Minibinder design against a Vogesella DUF4019 protein

A phenylalanine, the second of two consecutive ones in a helix, was the landmark of this site on a DUF4019 domain-containing protein from Vogesella. Beside that helix lay a strand that the 76-residue minibinder paired with. Every structure here, and every verdict on whether a swap helped, hurt or left binding alone, came from computation rather than measurement.

Target sequence: MPDTFFDRANDHWQQYTLPWLAQLDAGHHAGCWHTAAASLQQAITLADWQAALQALPPRQLRQLLACQHYRQPPAAAPCWVYQCISGNDEHAHRQETLTLQQQADGSWQVAGYFVHSADEQQG

Starting binder: MSERPSLAEIERELRRLARRYGLTFTVRRKGGITAFELRADGVSVALIGNADNPPTYRQAYRVAYDTYRRVRAARR

In the starting model, the binder's third strand and the loop before it made backbone hydrogen bonds to target Leu65, Cys67, His69 and Arg71. The binder's sheet met target Phe5 and the landmark Phe6, while its second helix reached target Tyr70 and Pro74. Each round was built on the current lead, initially this design, and compared with it.

Round 1. A46R sharply reduced predicted binding and was dropped. Ala46, in the binder's third strand, had rested against target Phe5 and hydrogen-bonded through its backbone to Cys67. With arginine, the complex could not be modelled with confidence. A long, charged side chain probably suited this nonpolar spot poorly.

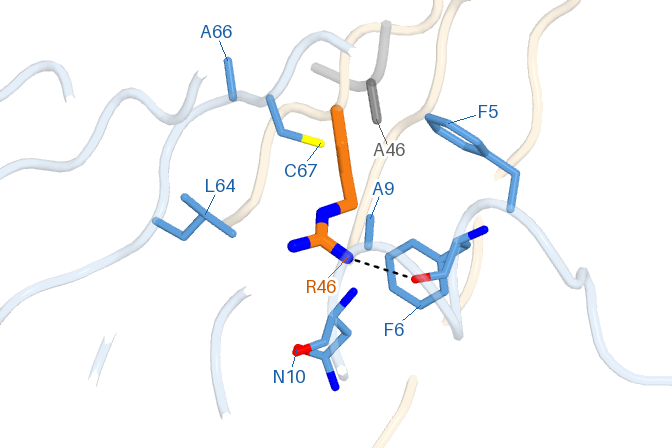
A46R near target Phe5, Phe6 and Cys67, with the old side chain gray, the new one orange and target residues blue. Throughout, dashed lines are the polar contacts of just the one model drawn; only those that persist from model to model count as bonds in the text.

Round 2. V43L was expected to reduce affinity, so valine stayed. At the start of the binder's third strand, Val43 had touched both target Tyr70 and Pro74, whereas leucine reached only Tyr70. Valine branches closer to the backbone, which may have fitted the two rings better.

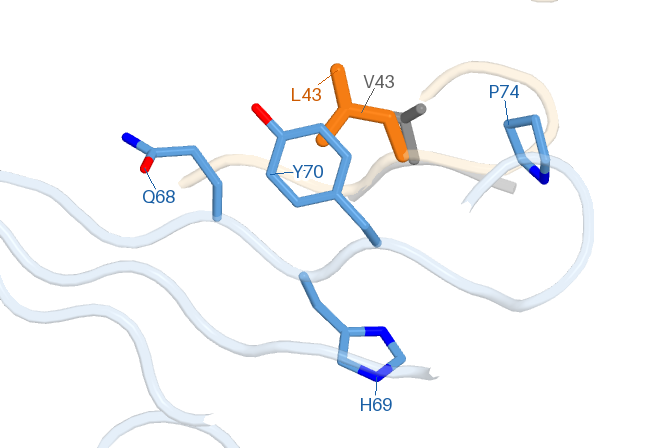
V43L beside target Tyr70 and Pro74.

Round 3. S44E improved predicted binding and became the current lead. Glutamate kept this third-strand position's contact with target Phe5 and its backbone bond to His69. It added salt bridges to target Arg8 and Arg71 and another hydrogen bond to His69, although binder Glu37 lost touch with Phe5. An acid plausibly complemented the two arginines, though the Arg71 bridge came and went in later models.

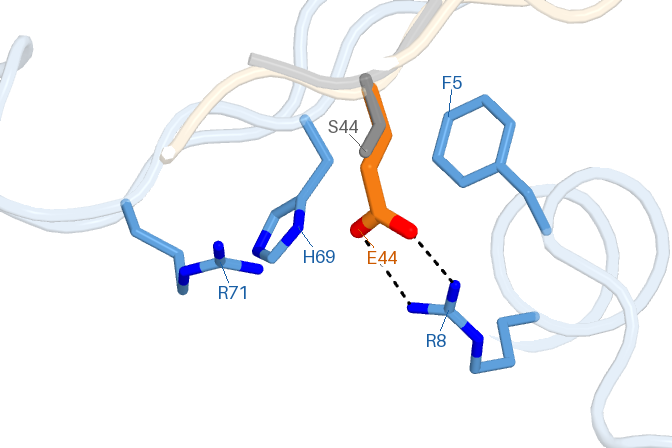
S44E among target Phe5, Arg8, His69 and Arg71.

Round 4. A46M/I48A made the design less likely to bind, by the model, and was discarded. Methionine reached target Phe6 as well as Phe5. Further along the binder strand, alanine kept the backbone bond to target Leu65 but gave up isoleucine's nonpolar contacts with Phe6, Leu64, Leu65 and Ala66. That loss was a likely cost, but neither swap was tested alone.

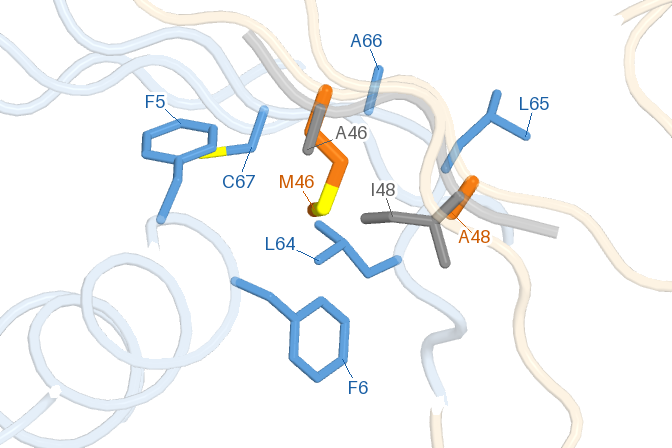
A46M/I48A with target Phe5, Phe6 and Leu64 through Cys67.

Round 5. With L47F, predicted binding was reduced, and the lead stood. Binder Leu47 had only grazed target Leu65 and Ala66, while phenylalanine settled against Leu65. However, binder Glu37 lost its hydrogen bond to the target's Phe6 backbone, Glu44 lost its extra bond to His69, and Ile48 left Ala66. The ring may have disturbed the surrounding fit.

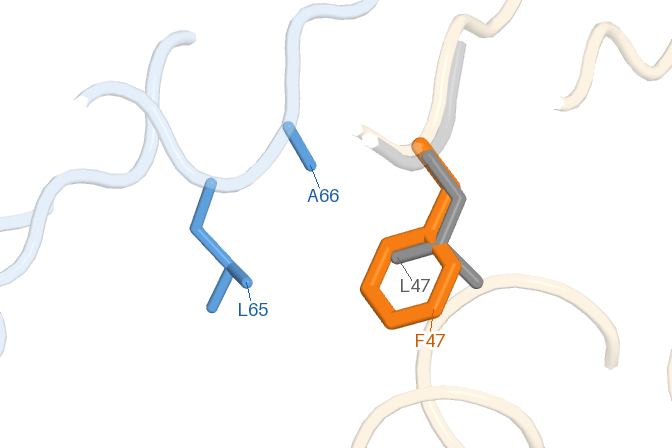
L47F next to target Leu65 and Ala66.

Round 6. V45S/R58E left predicted binding essentially unchanged and was not kept. In the binder's third strand, serine only brushed target Gln68, where valine had made firm contact. In its second helix, glutamate gave up arginine's contact with target Gln121. Binder Glu44 also lost its extra bond to His69. These contacts appeared dispensable, unless the swaps offset each other.

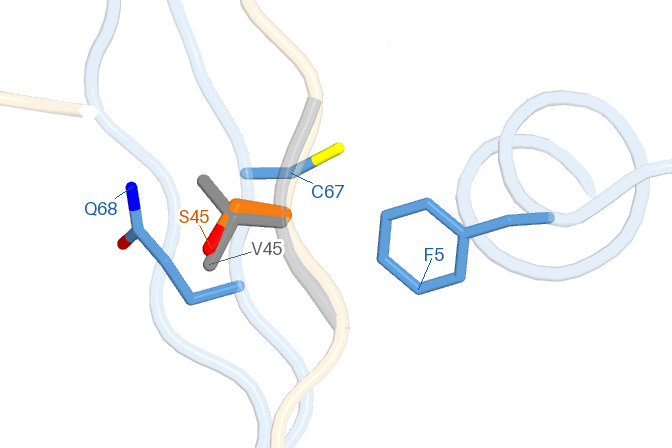
V45S with target Phe5, Cys67 and Gln68.

Round 7. I48W was expected to reduce affinity greatly and was set aside. Tryptophan retained contact with target Phe6, Leu64 and Ala66 and the backbone bond to Leu65, though it no longer leaned on Leu65. It also reached Cys67 and hydrogen-bonded to the Leu64 backbone. These contacts did not explain the drop; the double ring was perhaps too bulky.

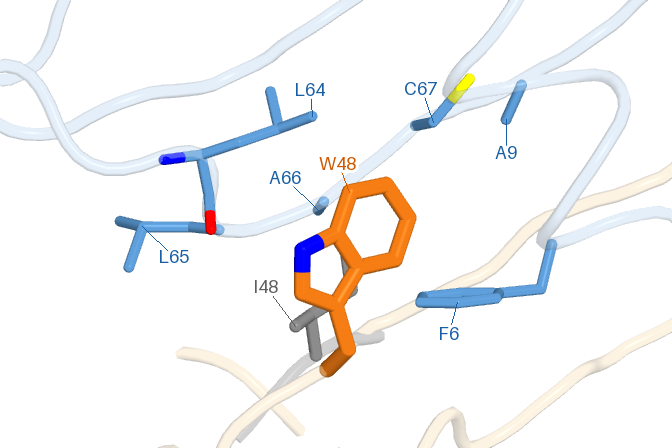
I48W with target Phe6 and Leu64 through Cys67.

Round 8. By the model, E44K/A46M was far less likely to bind, so the lead was retained. Lysine lost glutamate's salt bridges and extra His69 bond, and put a positive charge near target Arg8. Methionine touched target Phe5, Phe6 and Cys67, while binder Glu37 lost its bond to the Phe6 backbone. Repulsion would fit round 3, but methionine could have shared the blame.

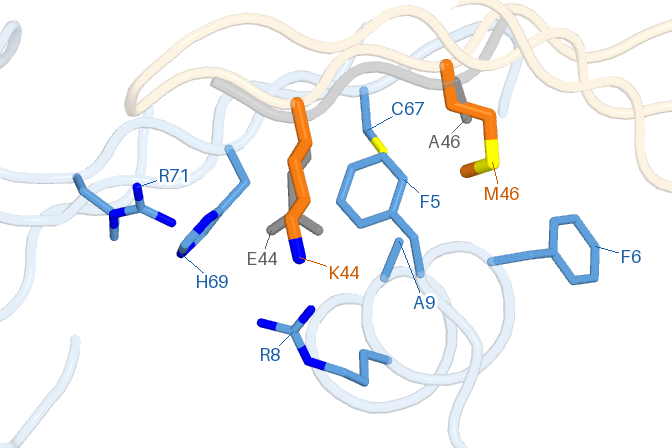
E44K/A46M near target Phe5, Phe6, Arg8, His69 and Arg71.

Round 9. R70I was expected to enhance affinity and joined S44E in the current lead. Arg70, on the binder's second helix, had lain against target Tyr70 and hydrogen-bonded to it. Isoleucine gave up that bond but touched both Tyr70 and Pro74. As in round 2, covering both rings with nonpolar surface seemed to matter.

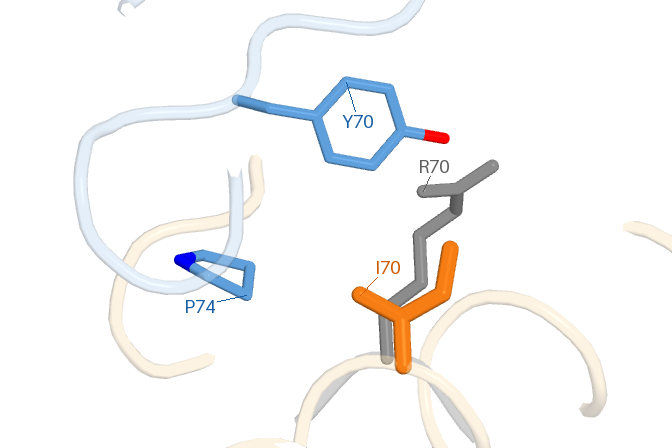
R70I against target Tyr70 and Pro74.

Round 10. Predicted binding held about level with A46V, and alanine remained. Valine kept the contact with target Phe5 and the backbone bond to Cys67, and also nestled against that cysteine. Binder Lys30 and Glu44 formed salt bridges to target Asp7 and Arg71, respectively, while Ile48 lost Ala66. A modest nonpolar enlargement was apparently tolerated.

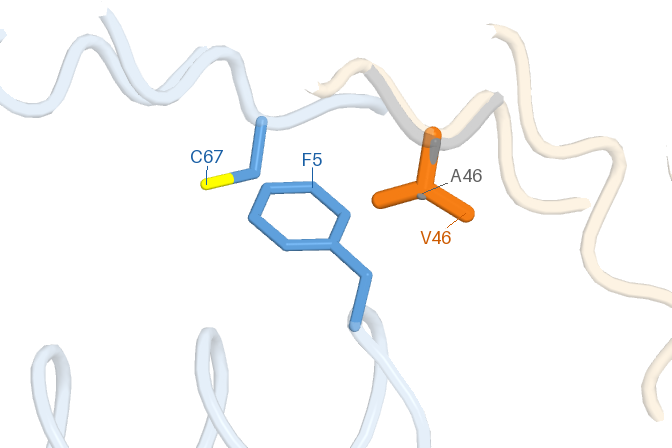
A46V beside target Phe5 and Cys67.

Round 11. A46E reduced predicted binding and went no further. Glutamate kept the backbone bond and touched target Phe5, Phe6 and Cys67 without finding a charged partner. Binder Ile48 meanwhile lost contact with target Phe6 and Ala66. Together with round 1, this suggested that long, charged side chains of either sign were unwelcome here.

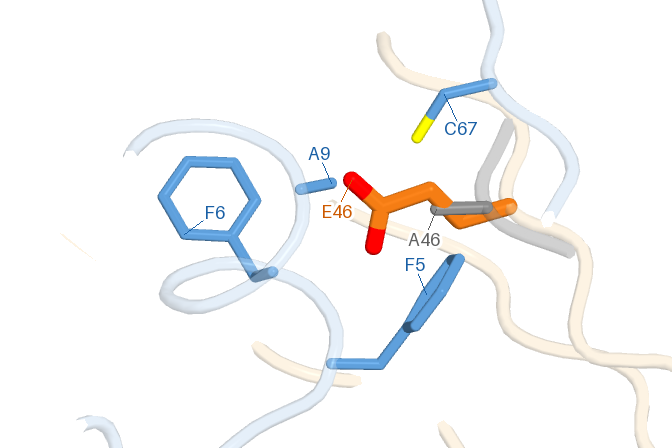
A46E with target Phe5, Phe6, Ala9 and Cys67.

Round 12. G42N/R58S was about as likely to bind as the current lead, by the model, and did not replace it. In the binder loop, asparagine preserved glycine's backbone bond to target Arg71. It also lay against that arginine and added hydrogen bonds to it and to the Gln72 and Pro73 backbones. Binder position 58 had no lasting target contact before or after. The new bonds may merely have replaced bonds to water.

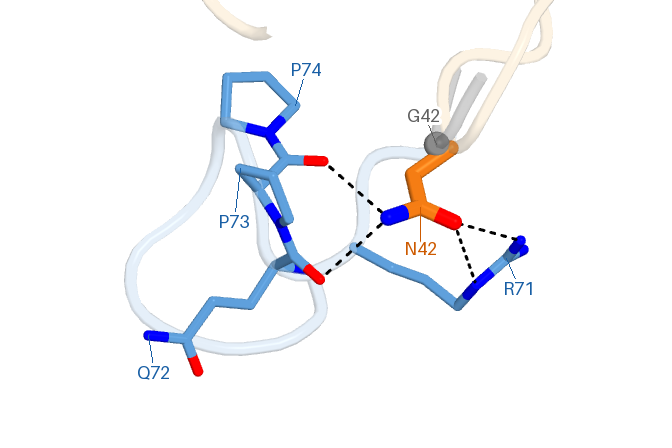
G42N with target Arg71, Gln72, Pro73 and Pro74.

Round 13. Predicted binding was improved by I48Y/A51Y, and both swaps entered the current lead. Tyr48 kept isoleucine's contacts with target Leu64, Leu65 and Ala66, trading Phe6 for Cys67. Binder Arg28 shifted from target Thr4 to Phe6, and Lys30 gained both Phe6 and a salt bridge to Asp7. Binder loop position 51 made no steady target contact as either residue. Tyr48 was thus the likelier contributor, but the pair was never cleanly separated.

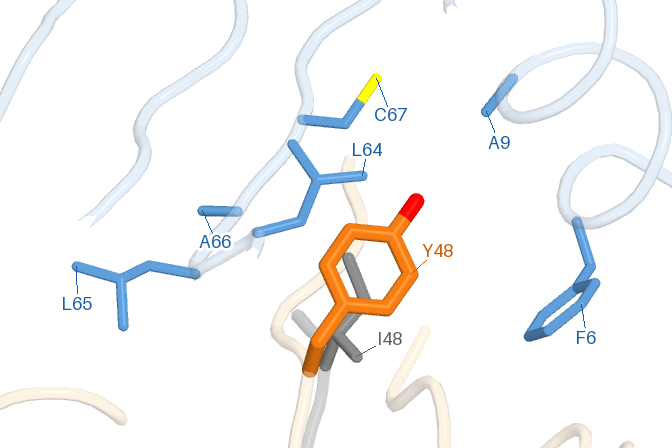
I48Y with target Phe6 and Leu64 through Cys67.

Round 14. Y48F was expected to reduce affinity, so tyrosine stayed. Phenylalanine kept all of tyrosine's contacts with the target strand and added Phe6, so the contacts did not account for the decline. The hydroxyl evidently mattered in this design, although no hydrogen bond from it to the target was seen.

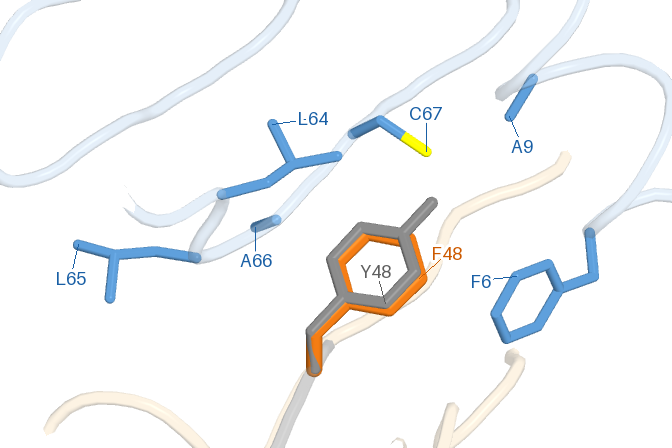
Y48F with target Phe6 and Leu64 through Cys67.

Round 15. G42D/Y48I caused a large reduction in predicted binding and was rejected. Aspartate in the binder loop kept the backbone bond to target Arg71 and added a salt bridge to it. Isoleucine regained target Phe6 but lost Cys67, and binder Arg28 and Lys30 both left Phe6. This reversed much of round 13's rearrangement, a plausible cause, though aspartate's share was unknown.

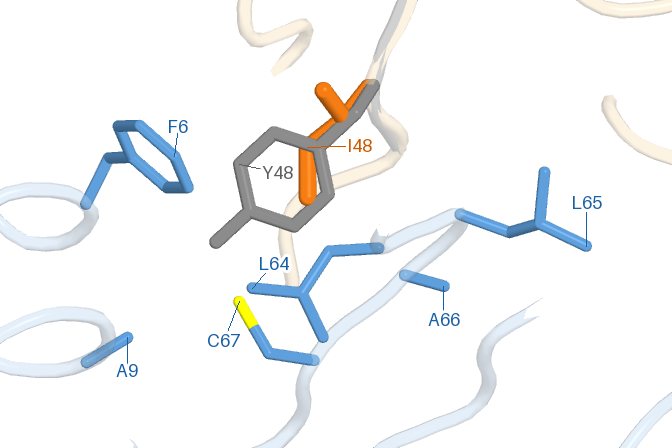
Y48I with target Phe6 and Leu64 through Cys67.

Round 16. Q59T made no clear difference to predicted binding and was not adopted. On the binder's second helix, glutamine had skimmed target Leu65, and threonine instead skimmed Gln122 and Gly123. Such faint contacts probably contributed little.

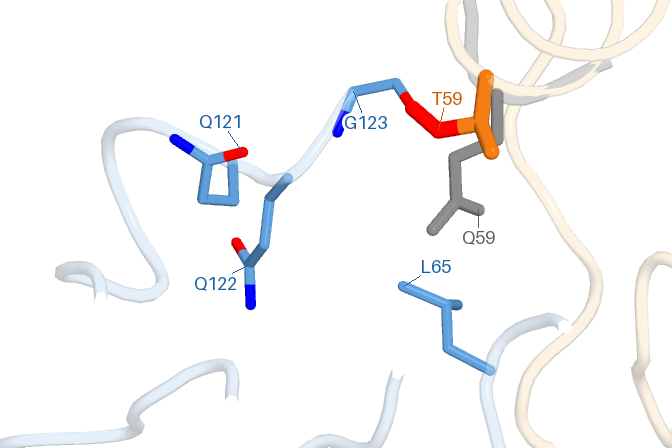
Q59T near target Leu65, Gln121, Gln122 and Gly123.

The best design overall was the round 13 lead, carrying S44E/I48Y/A51Y/R70I. Its interface was modelled with confidence, and it was far more likely to bind than the starting design, by the model.

Final binder: MSERPSLAEIERELRRLARRYGLTFTVRRKGGITAFELRADGVEVALYGNYDNPPTYRQAYRVAYDTYRIVRAARR

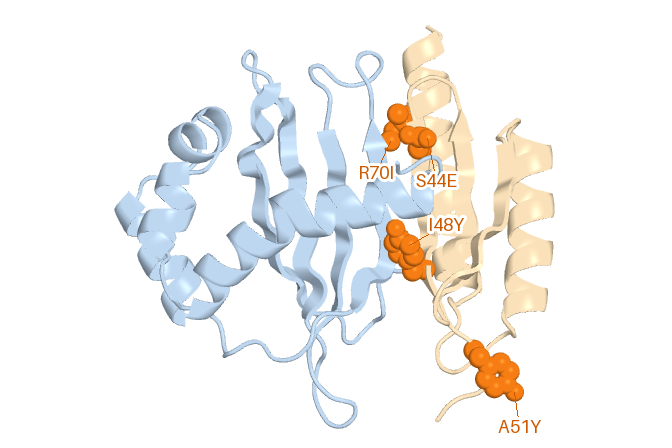
The final complex, with the target pale blue, the binder pale orange and side chains that differ from the start as orange spheres.

Overall, the predictions favored a binder that paired its backbone with target Leu65, Cys67, His69 and Arg71 through positions 48, 46, 44 and 42. They favored glutamate at binder position 44, facing target Arg8 and His69, and a small nonpolar residue, alanine or valine, at 46 against target Phe5. Binder Val43 and Ile70 suited the rings of target Tyr70 and Pro74. Tyrosine was preferred at binder position 48, tested alongside Tyr51, with binder Arg28, Lys30, Ile33 and Ala35 covering target Phe6.

The predictions argued against arginine or glutamate at binder position 46, leucine at 43, phenylalanine at 47, and tryptophan or phenylalanine at 48. Lysine at 44, methionine at 46 and alanine at 48 fared poorly too, though only in paired swaps. Binder positions 45, 58 and 59 looked tolerant, and extra polar contacts from 42 brought no evident predicted gain.